# Side-chain swaps in a nanobody against a regulator of ribonuclease activity B domain

The target was a regulator of ribonuclease activity B domain-containing protein from Actinomycetes.

Target sequence: MGIFRRHKTATFDTGHAGDDQLLTQLSKESDLGAPRHWVHYLYFADEADARAAAAVVQAAGWELQRVDESAAGGPEWVVIAERNGAITSPEAVHDARVFFEDVARRWPGGDYDGWEASM

Starting nanobody, numbered sequentially rather than by an antibody scheme: QVQLVESGGGLVQPGGSLRLSCAASGFHFKRRIMNWVRQPPGKGLEWVSGITGTDGTTTYADSVEGRFTIIRDNDKKMVYLQMTSLKTEDTAVYYCARETPYHKEFGIEAIDVEGQGTQVTVSS

Co-folded model of the target and the binder:
Amino acid sequence: MGIFRRHKTATFDTGHAGDDQLLTQLSKESDLGAPRHWVHYLYFADEADARAAAAVVQAAGWELQRVDESAAGGPEWVVIAERNGAITSPEAVHDARVFFEDVARRWPGGDYDGWEASM
Amino acid sequence: QVQLVESGGGLVQPGGSLRLSCAASGFHFKRRIMNWVRQPPGKGLEWVSGITGTDGTTTYADSVEGRFTIIRDNDKKMVYLQMTSLKTEDTAVYYCARETPYHKEFGIEAIDVEGQGTQVTVSS
Repeated sequence: MGIFRRHKTATFDTGHAGDDQLLTQLSKESDLGAPRHWVHYLYFADEADARAAAAVVQAAGWELQRVDESAAGGPEWVVIAERNGAITSPEAVHDARVFFEDVARRWPGGDYDGWEASM
Repeated sequence: QVQLVESGGGLVQPGGSLRLSCAASGFHFKRRIMNWVRQPPGKGLEWVSGITGTDGTTTYADSVEGRFTIIRDNDKKMVYLQMTSLKTEDTAVYYCARETPYHKEFGIEAIDVEGQGTQVTVSS
């Protein structure tokens, strides 16, 4: 009977369980050191707040994919920030969460919903 | 990484029923409108049904209304398509797809097909 080798599943401790799960899932598919398209979602109670927040996000060096009414149902507006060629290390993910949560809490009802990444 | 994994397809006779499943991961499921789209043999993608995230409002293509039911389970991050009264023209690969998270005013949508799909074949 031969010995099977299996790839170990990486685990992470960024301080946010959801981010840890996404990093684990992403690391199964590719090297976290590989550059990728990185997208972040913020939600706000109305248009004025979303556009003000988008300006802060853009000034910090993020590209704005979209600022628009949310399609999920309800009155929210979504700000979609992105970066091409980004490295989504655990440290980068932690730092981005700190930044985007700080932006979101400047307006009542602001919420950082999280991120996606793809090659 | 976004994953959408479709299952539940198969071979069925006209008039039969199937229930398709879609397991979603890697994104904030509840805030996205989810859709079923299908690709009949030799044809492009056609939209079948959609369901909103928080209030569960459903929509259907005319060709399937009354026969298909879209269902979502936000806790399990699942979308289902209950198909009944199947017809040979329902033969297709069925895909679960996310709608963009913003309102589109121009009438053109990019539906992101990210799964392998599940084959439904309706044949005598």

All structures and binding effects described here were predicted by computation, not measured.

## 1. Tyr102Leu

The predicted outcome of Tyr102Leu, in the binder's third complementarity-determining region (CDR3), was no real change in binding. The tyrosine had rested against the target's strand residues Arg66, Asp68 and Ile80. With leucine the nanobody docked differently, and this side chain met target Leu22, Gln25, Leu26 and Met119. The tie therefore did not show that leucine could fill the tyrosine's site, and the starting design remained the running best.

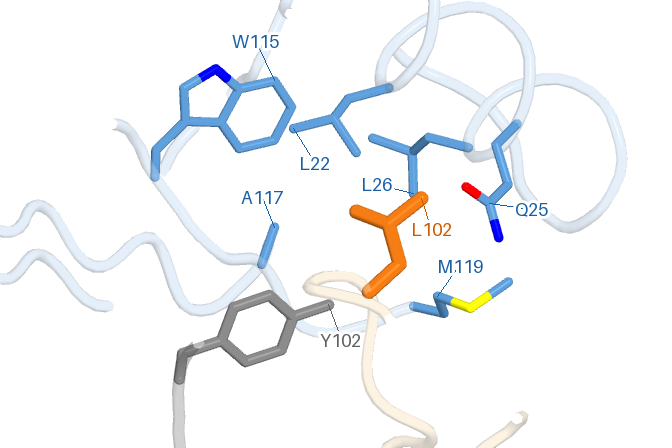
Tyr102Leu, with the old binder laid onto the new pose, the old side chain in gray, the new in orange, and target residues including Leu22, Gln25, Leu26 and Met119 in blue. Dashes in these pictures mark polar contacts in a single prediction; the text goes by what most predictions agree on, which may be fewer bonds.

## 2. Gly26Tyr

Where Gly26Tyr was made, at the start of CDR1, the binder's predicted affinity climbed. Glycine, lacking a side chain, had only grazed target Leu22, Gln25 and Glu116. Tyrosine lay against Gln25 on a target helix and hydrogen-bonded to target Glu29, so it probably helped by covering surface that glycine could not reach. The swap was carried forward.

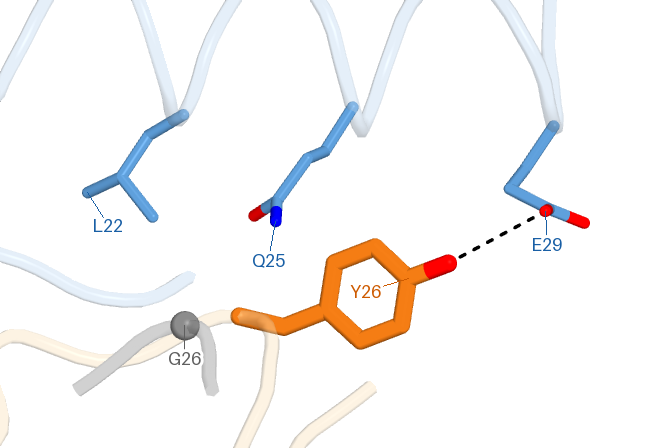
Gly26Tyr beside target Leu22, Gln25 and Glu29.

## 3. Arg32Met

What Arg32Met in CDR1 did to modelled binding was weaken it. In the running best, the arginine only brushed target Tyr41 and Glu116, although it had formed a salt bridge with Glu116 in the starting design. Methionine settled against Tyr41, while a backbone hydrogen bond between binder His103 and target Glu69 disappeared. A positive charge near this acidic surface may have been useful even without a steady partner. Arg32 was retained.

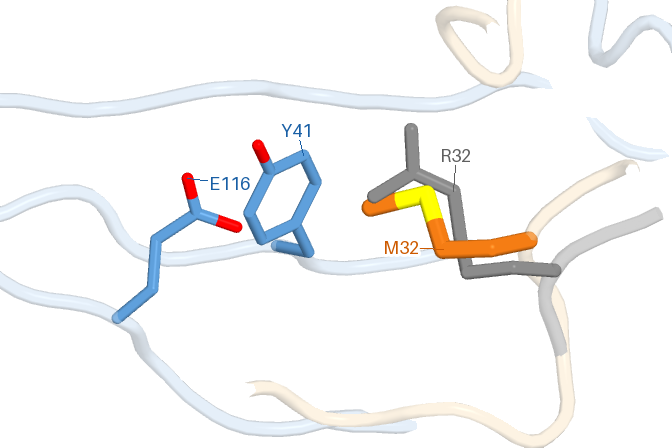
Arg32Met with target Tyr41 and Glu116.

## 4. Tyr26His

The computed outcome of Tyr26His was a loss of binding strength. Histidine touched Gln21, Leu22 and Gln25 on the target helix but lacked the tyrosine's hydrogen bond to Glu29. The smaller, more polar ring was perhaps a poorer cover for the helix, and a renewed salt bridge from binder Arg32 to target Glu116 did not compensate. Tyr26 stayed.

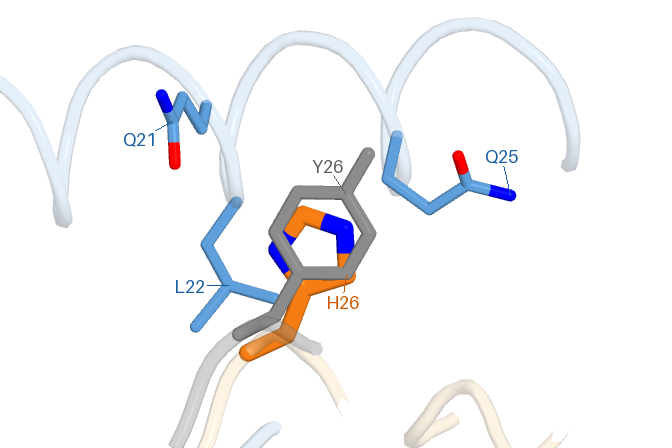
Tyr26His near target Gln21, Leu22 and Gln25, with the old binder laid onto the new pose.

## 5. Arg31Tyr

With Arg31Tyr in CDR1, predicted affinity fell steeply. The arginine had lain against target Tyr43 and Asp113 and formed salt bridges with Glu76, Asp111 and Asp113. Tyrosine contacted Tyr43, Ala72, Asp111 and Asp113 and hydrogen-bonded to Asp111, but a neutral ring could not balance the clustered carboxylates, which probably explained the loss. Binder Lys30 gained a salt bridge to target Asp111, and binder Thr52 reached target Gly73, without rescuing the swap.

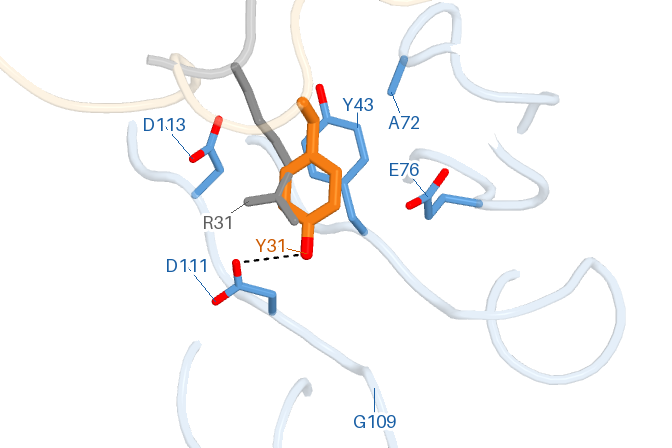
Arg31Tyr among target Tyr43, Glu76, Asp111 and Asp113.

## 6. Arg98Ala

Arg98Ala, at the base of CDR3, weakened predicted binding. The arginine had formed a salt bridge with Glu116 on a target strand, whereas the short, uncharged alanine made no lasting contact. Binder Tyr102 also lost touch with target Asp68. The missing charge pair was the simplest explanation, and Arg98 was kept.

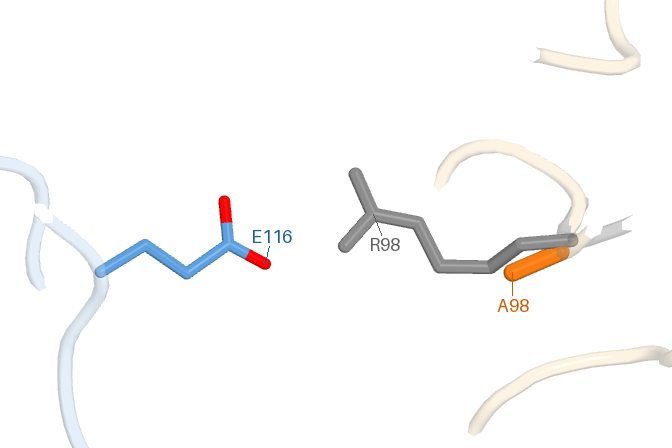
Arg98Ala opposite target Glu116.

## 7. Tyr102Arg

The outcome of Tyr102Arg was a large predicted loss of binding. The tyrosine had covered target Arg66, Asp68 and Ile80, but the arginine variant could not be placed reliably, leaving no new contacts to interpret. Repulsion from Arg66 and poorer packing against Ile80 were possible causes. The running best was unchanged.

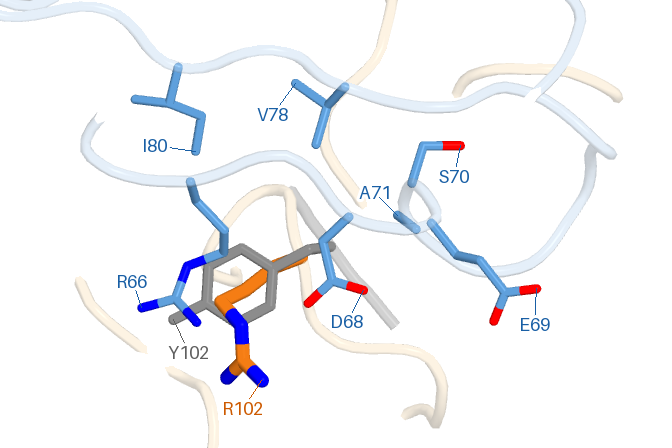
Tyr102Arg with target residues including Arg66, Asp68 and Ile80.

## 8. Thr54Tyr

Where Thr54Tyr was made in CDR2, modelled affinity rose. The threonine had hydrogen-bonded to the backbone of target Ala72 in the starting design but had no stable contact in the running best. Tyrosine leaned on this loop residue, and their backbones formed a hydrogen bond, which the ring's packing may have steadied.

Elsewhere, binder Gln1 gained a hydrogen bond to the backbone of target Ala117 and binder Pro101 reached target Ile80, while binder His103 lost its backbone bond to target Glu69. Tyr54 joined Tyr26 in the running best.

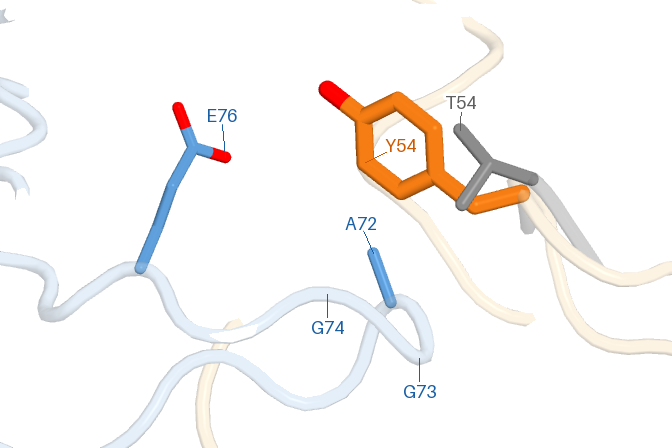
Thr54Tyr beside target Ala72, Gly73, Gly74 and Glu76, with the old binder laid onto the new pose.

## 9. Tyr54Asn

What Tyr54Asn did to predicted binding was weaken it greatly. Asparagine only skimmed target Ala72, Gly73 and Glu76, keeping neither the packing nor the backbone hydrogen bond with Ala72. As with threonine, a small polar side chain seemed unable to hold this loop as the broad ring did. Tyr54 was retained.

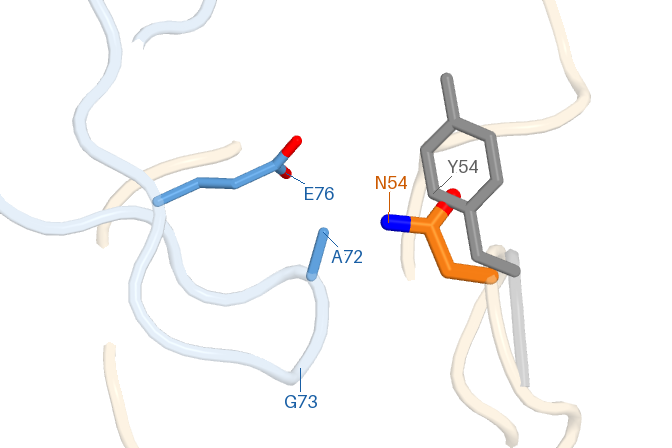
Tyr54Asn near target Ala72, Gly73 and Glu76, with the old binder laid onto the new pose.

## 10. Arg32Tyr

The computed result of Arg32Tyr was a severe loss of binding. The arginine had made only glancing contact with target Tyr41, Tyr43, Ala72 and Glu116, and the tyrosine variant yielded no trustworthy arrangement of the complex. The contacts did not explain so large an effect, although this swap, like the methionine, removed a positive charge. It was set aside.

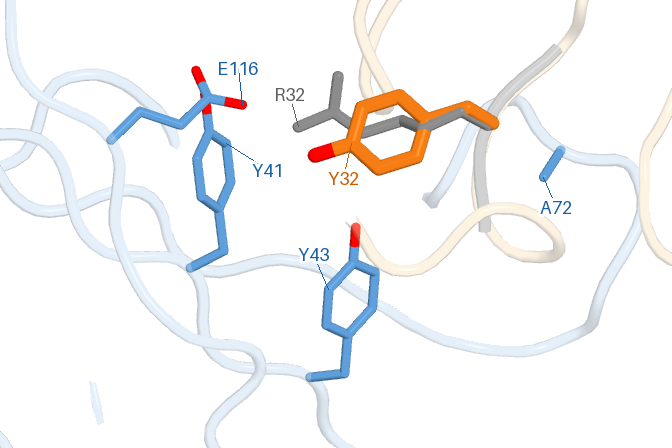
Arg32Tyr with target Tyr41, Tyr43, Ala72 and Glu116.

## 11. Tyr26Gln

With Tyr26Gln, the binder's expected affinity dropped sharply. In the running best, the tyrosine now lay across target Leu22 and Gln25 without its earlier bond to Glu29, and glutamine retained only Leu22. Binder Pro101 also left target Val78, although binder Arg32 regained its salt bridge to target Glu116. This suggested that the tyrosine's value lay more in its flat packing surface than in any particular hydrogen bond. Tyr26 remained.

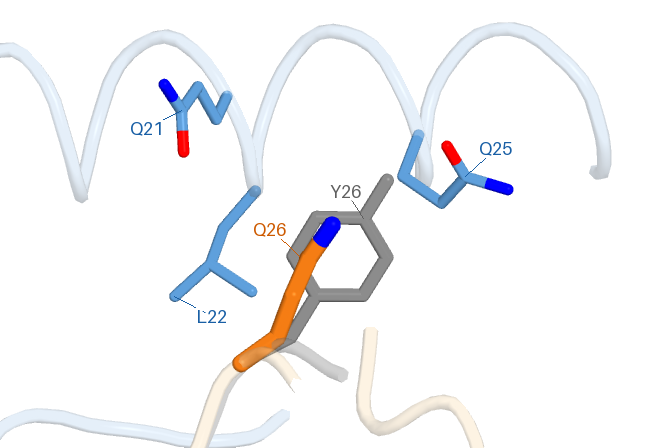
Tyr26Gln beside target Gln21, Leu22 and Gln25.

## 12. Arg31His

Arg31His greatly weakened modelled binding. Histidine preserved the packing against target Tyr43 and Asp113 and hydrogen-bonded to Asp111, but the salt bridges to Glu76, Asp111 and Asp113 vanished, as did the contact of binder Pro101 with target Val78. Histidine is mostly uncharged at neutral pH, so this step, like Arg31Tyr, implied that packing and hydrogen bonding could not replace the charge. Arg31 was kept.

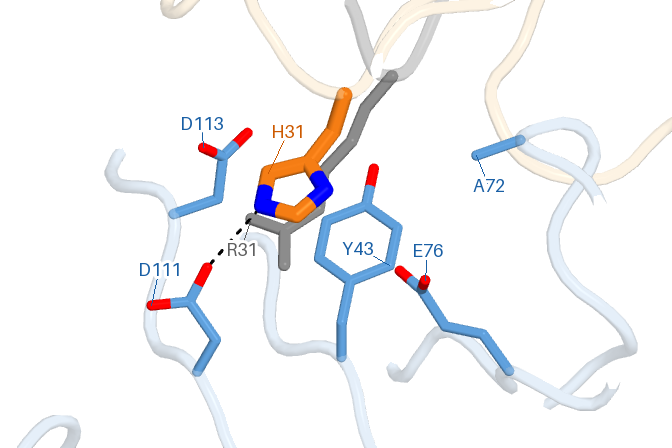
Arg31His among target Tyr43, Glu76, Asp111 and Asp113.

## 13. Pro101Trp

The predicted outcome of Pro101Trp in CDR3 was a large loss of binding. Proline had nestled against the target's strand residues Tyr41, Val78 and Ile80, with a backbone hydrogen bond to Ala71. Tryptophan spread over target Tyr41, Tyr43, Arg66, Ser70, Ala71 and Ile80, and its backbone bonded to Arg66 instead.

Binder Thr52 gained contact with target Ala72, and binder Lys104 a salt bridge with target Asp68. However, binder Tyr102 came away from Asp68 and Ile80, and binder Gln1 lost its bond to target Ala117. The bulky indole probably disturbed a fit that the compact, rigid proline had supported, and the swap was rejected.

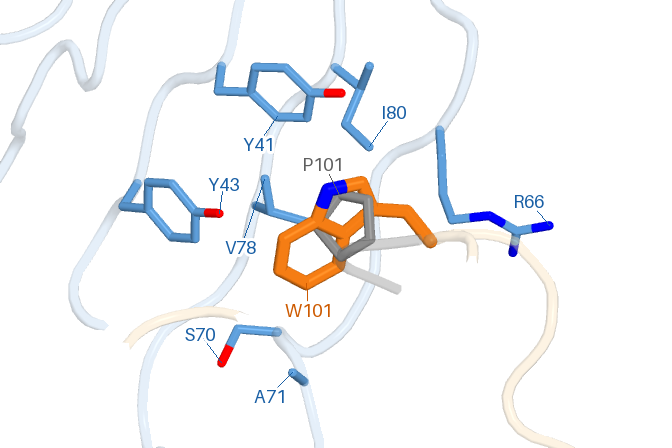
Pro101Trp among target Tyr41, Arg66, Ala71, Val78 and Ile80, with the old binder laid onto the new pose.

## 14. Ile33Val

Where Ile33Val was made, at the end of CDR1, predicted affinity climbed. Both residues sat against Ala71 in the target loop, so the contacts did not account for the gain. Valine keeps isoleucine's branched, nonpolar character with one carbon fewer, and may simply have fitted more easily. Val33 entered the running best alongside Tyr26 and Tyr54.

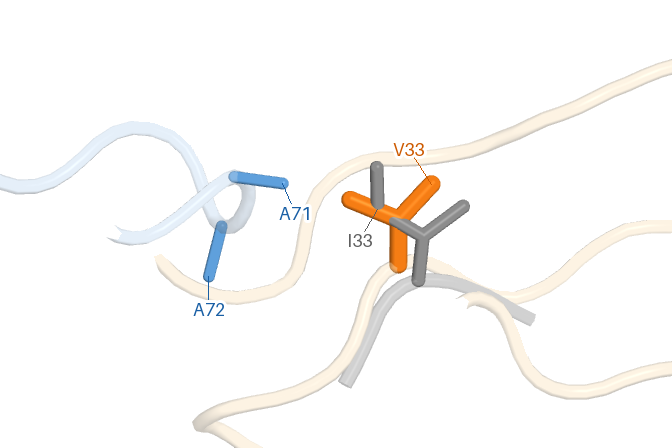
Ile33Val beside target Ala71 and Ala72.

## 15. Arg32Asn

What Arg32Asn did to computed binding was weaken it severely. The arginine's light contacts with target Tyr41, Tyr43, Ala72 and Glu116 gave way to no persistent contact at all. Binder Tyr54 gained target Pro75, but binder Tyr26 lost target Leu22, binder Pro101 lost target Val78, and the backbone bond from binder Gly53 to target Ala72 broke. Arg32 stayed, and the repeated cost of replacing it suggested an electrostatic or loop-supporting role.

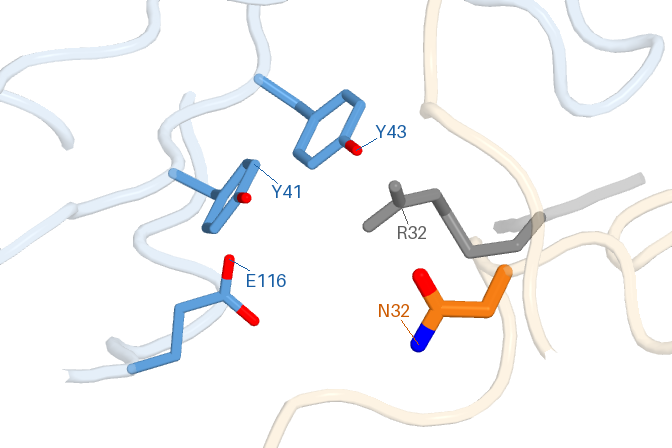
Arg32Asn with target Tyr41, Tyr43 and Glu116.

## 16. Val33Phe

The outcome of Val33Phe was a large loss in predicted binding. Valine had touched only target Ala71, whereas phenylalanine extended over Ala72 and Gly73 too. Binder Arg32 recovered its salt bridge to target Glu116, but the hydrogen bonds from binder Gly53 and Tyr54 to target Ala72 and Glu76, respectively, were lost, along with binder Pro101's contact with target Val78. The ring probably crowded the loop, consistent with valine's advantage over isoleucine. Val33 was retained.

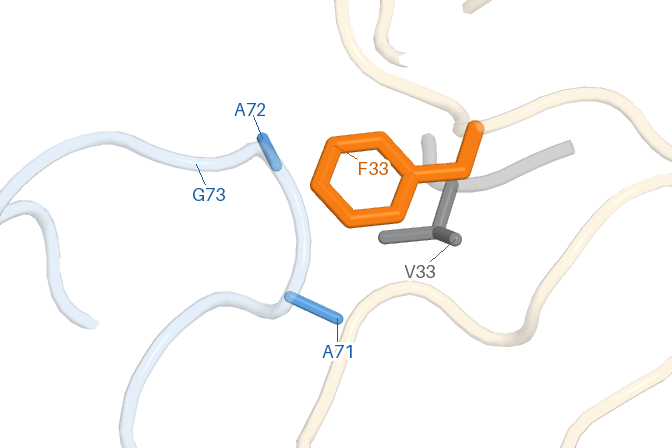
Val33Phe against target Ala71, Ala72 and Gly73.

## 17. Tyr26Val

With Tyr26Val, modelled affinity fell far below that of the running best. The tyrosine had spanned target Leu22 and Gln25, while valine scarcely reached Leu22. Nonpolar character without reach was apparently insufficient at this helix, and the swap was discarded.

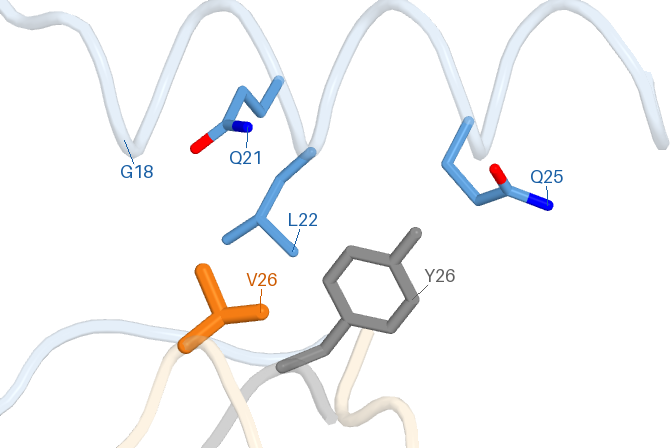
Tyr26Val near target Gly18, Gln21, Leu22 and Gln25.

## The overall best and what the predictions favored

The best design of the series carried Gly26Tyr, Ile33Val and Thr54Tyr. It was predicted to bind far better than the starting nanobody, and its interface was modelled with confidence.

Final sequence: QVQLVESGGGLVQPGGSLRLSCAASYFHFKRRVMNWVRQPPGKGLEWVSGITGYDGTTTYADSVEGRFTIIRDNDKKMVYLQMTSLKTEDTAVYYCARETPYHKEFGIEAIDVEGQGTQVTVSS

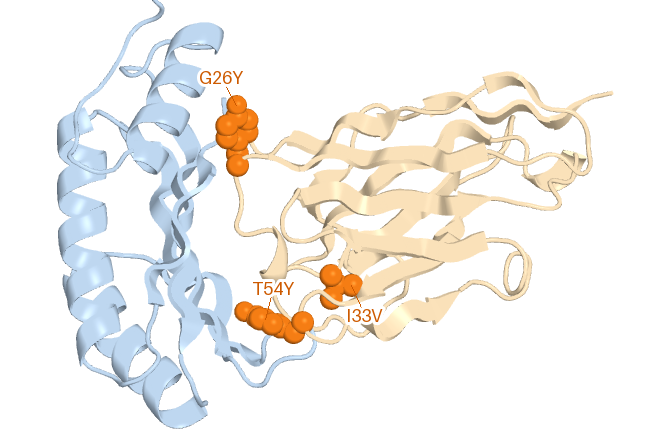
The whole final complex, with the target in pale blue, the binder in pale orange and the side chains that differ from the start as orange spheres.

The predictions favored positive charge opposite the target's acidic residues. Binder Arg31 engaged target Glu76, Asp111 and Asp113, with binder His28 also bonding to Asp113, and binder Arg98 paired with target Glu116. Arginine was preferred at binder position 32 as well, despite its sparse contacts.

Elsewhere they favored matching side-chain size to the site. Tyrosine did best at binder position 26, against the target helix at Leu22 and Gln25, and at position 54, against the target loop at Ala72 and Gly73. Compact residues suited the positions that met target Ala71: valine at 33, and proline at 101, which also lay on target Tyr41, Val78 and Ile80. Binder Tyr102 covered target Arg66, Asp68 and Ile80, and leucine matched it only in a different pose.

The predictions disfavored neutral replacements for the binder's arginines at 31, 32 and 98, smaller side chains at 26 and 54, arginine at 102, and bulky rings at 33 and 101, which touched more of the target themselves while their neighbors lost contacts.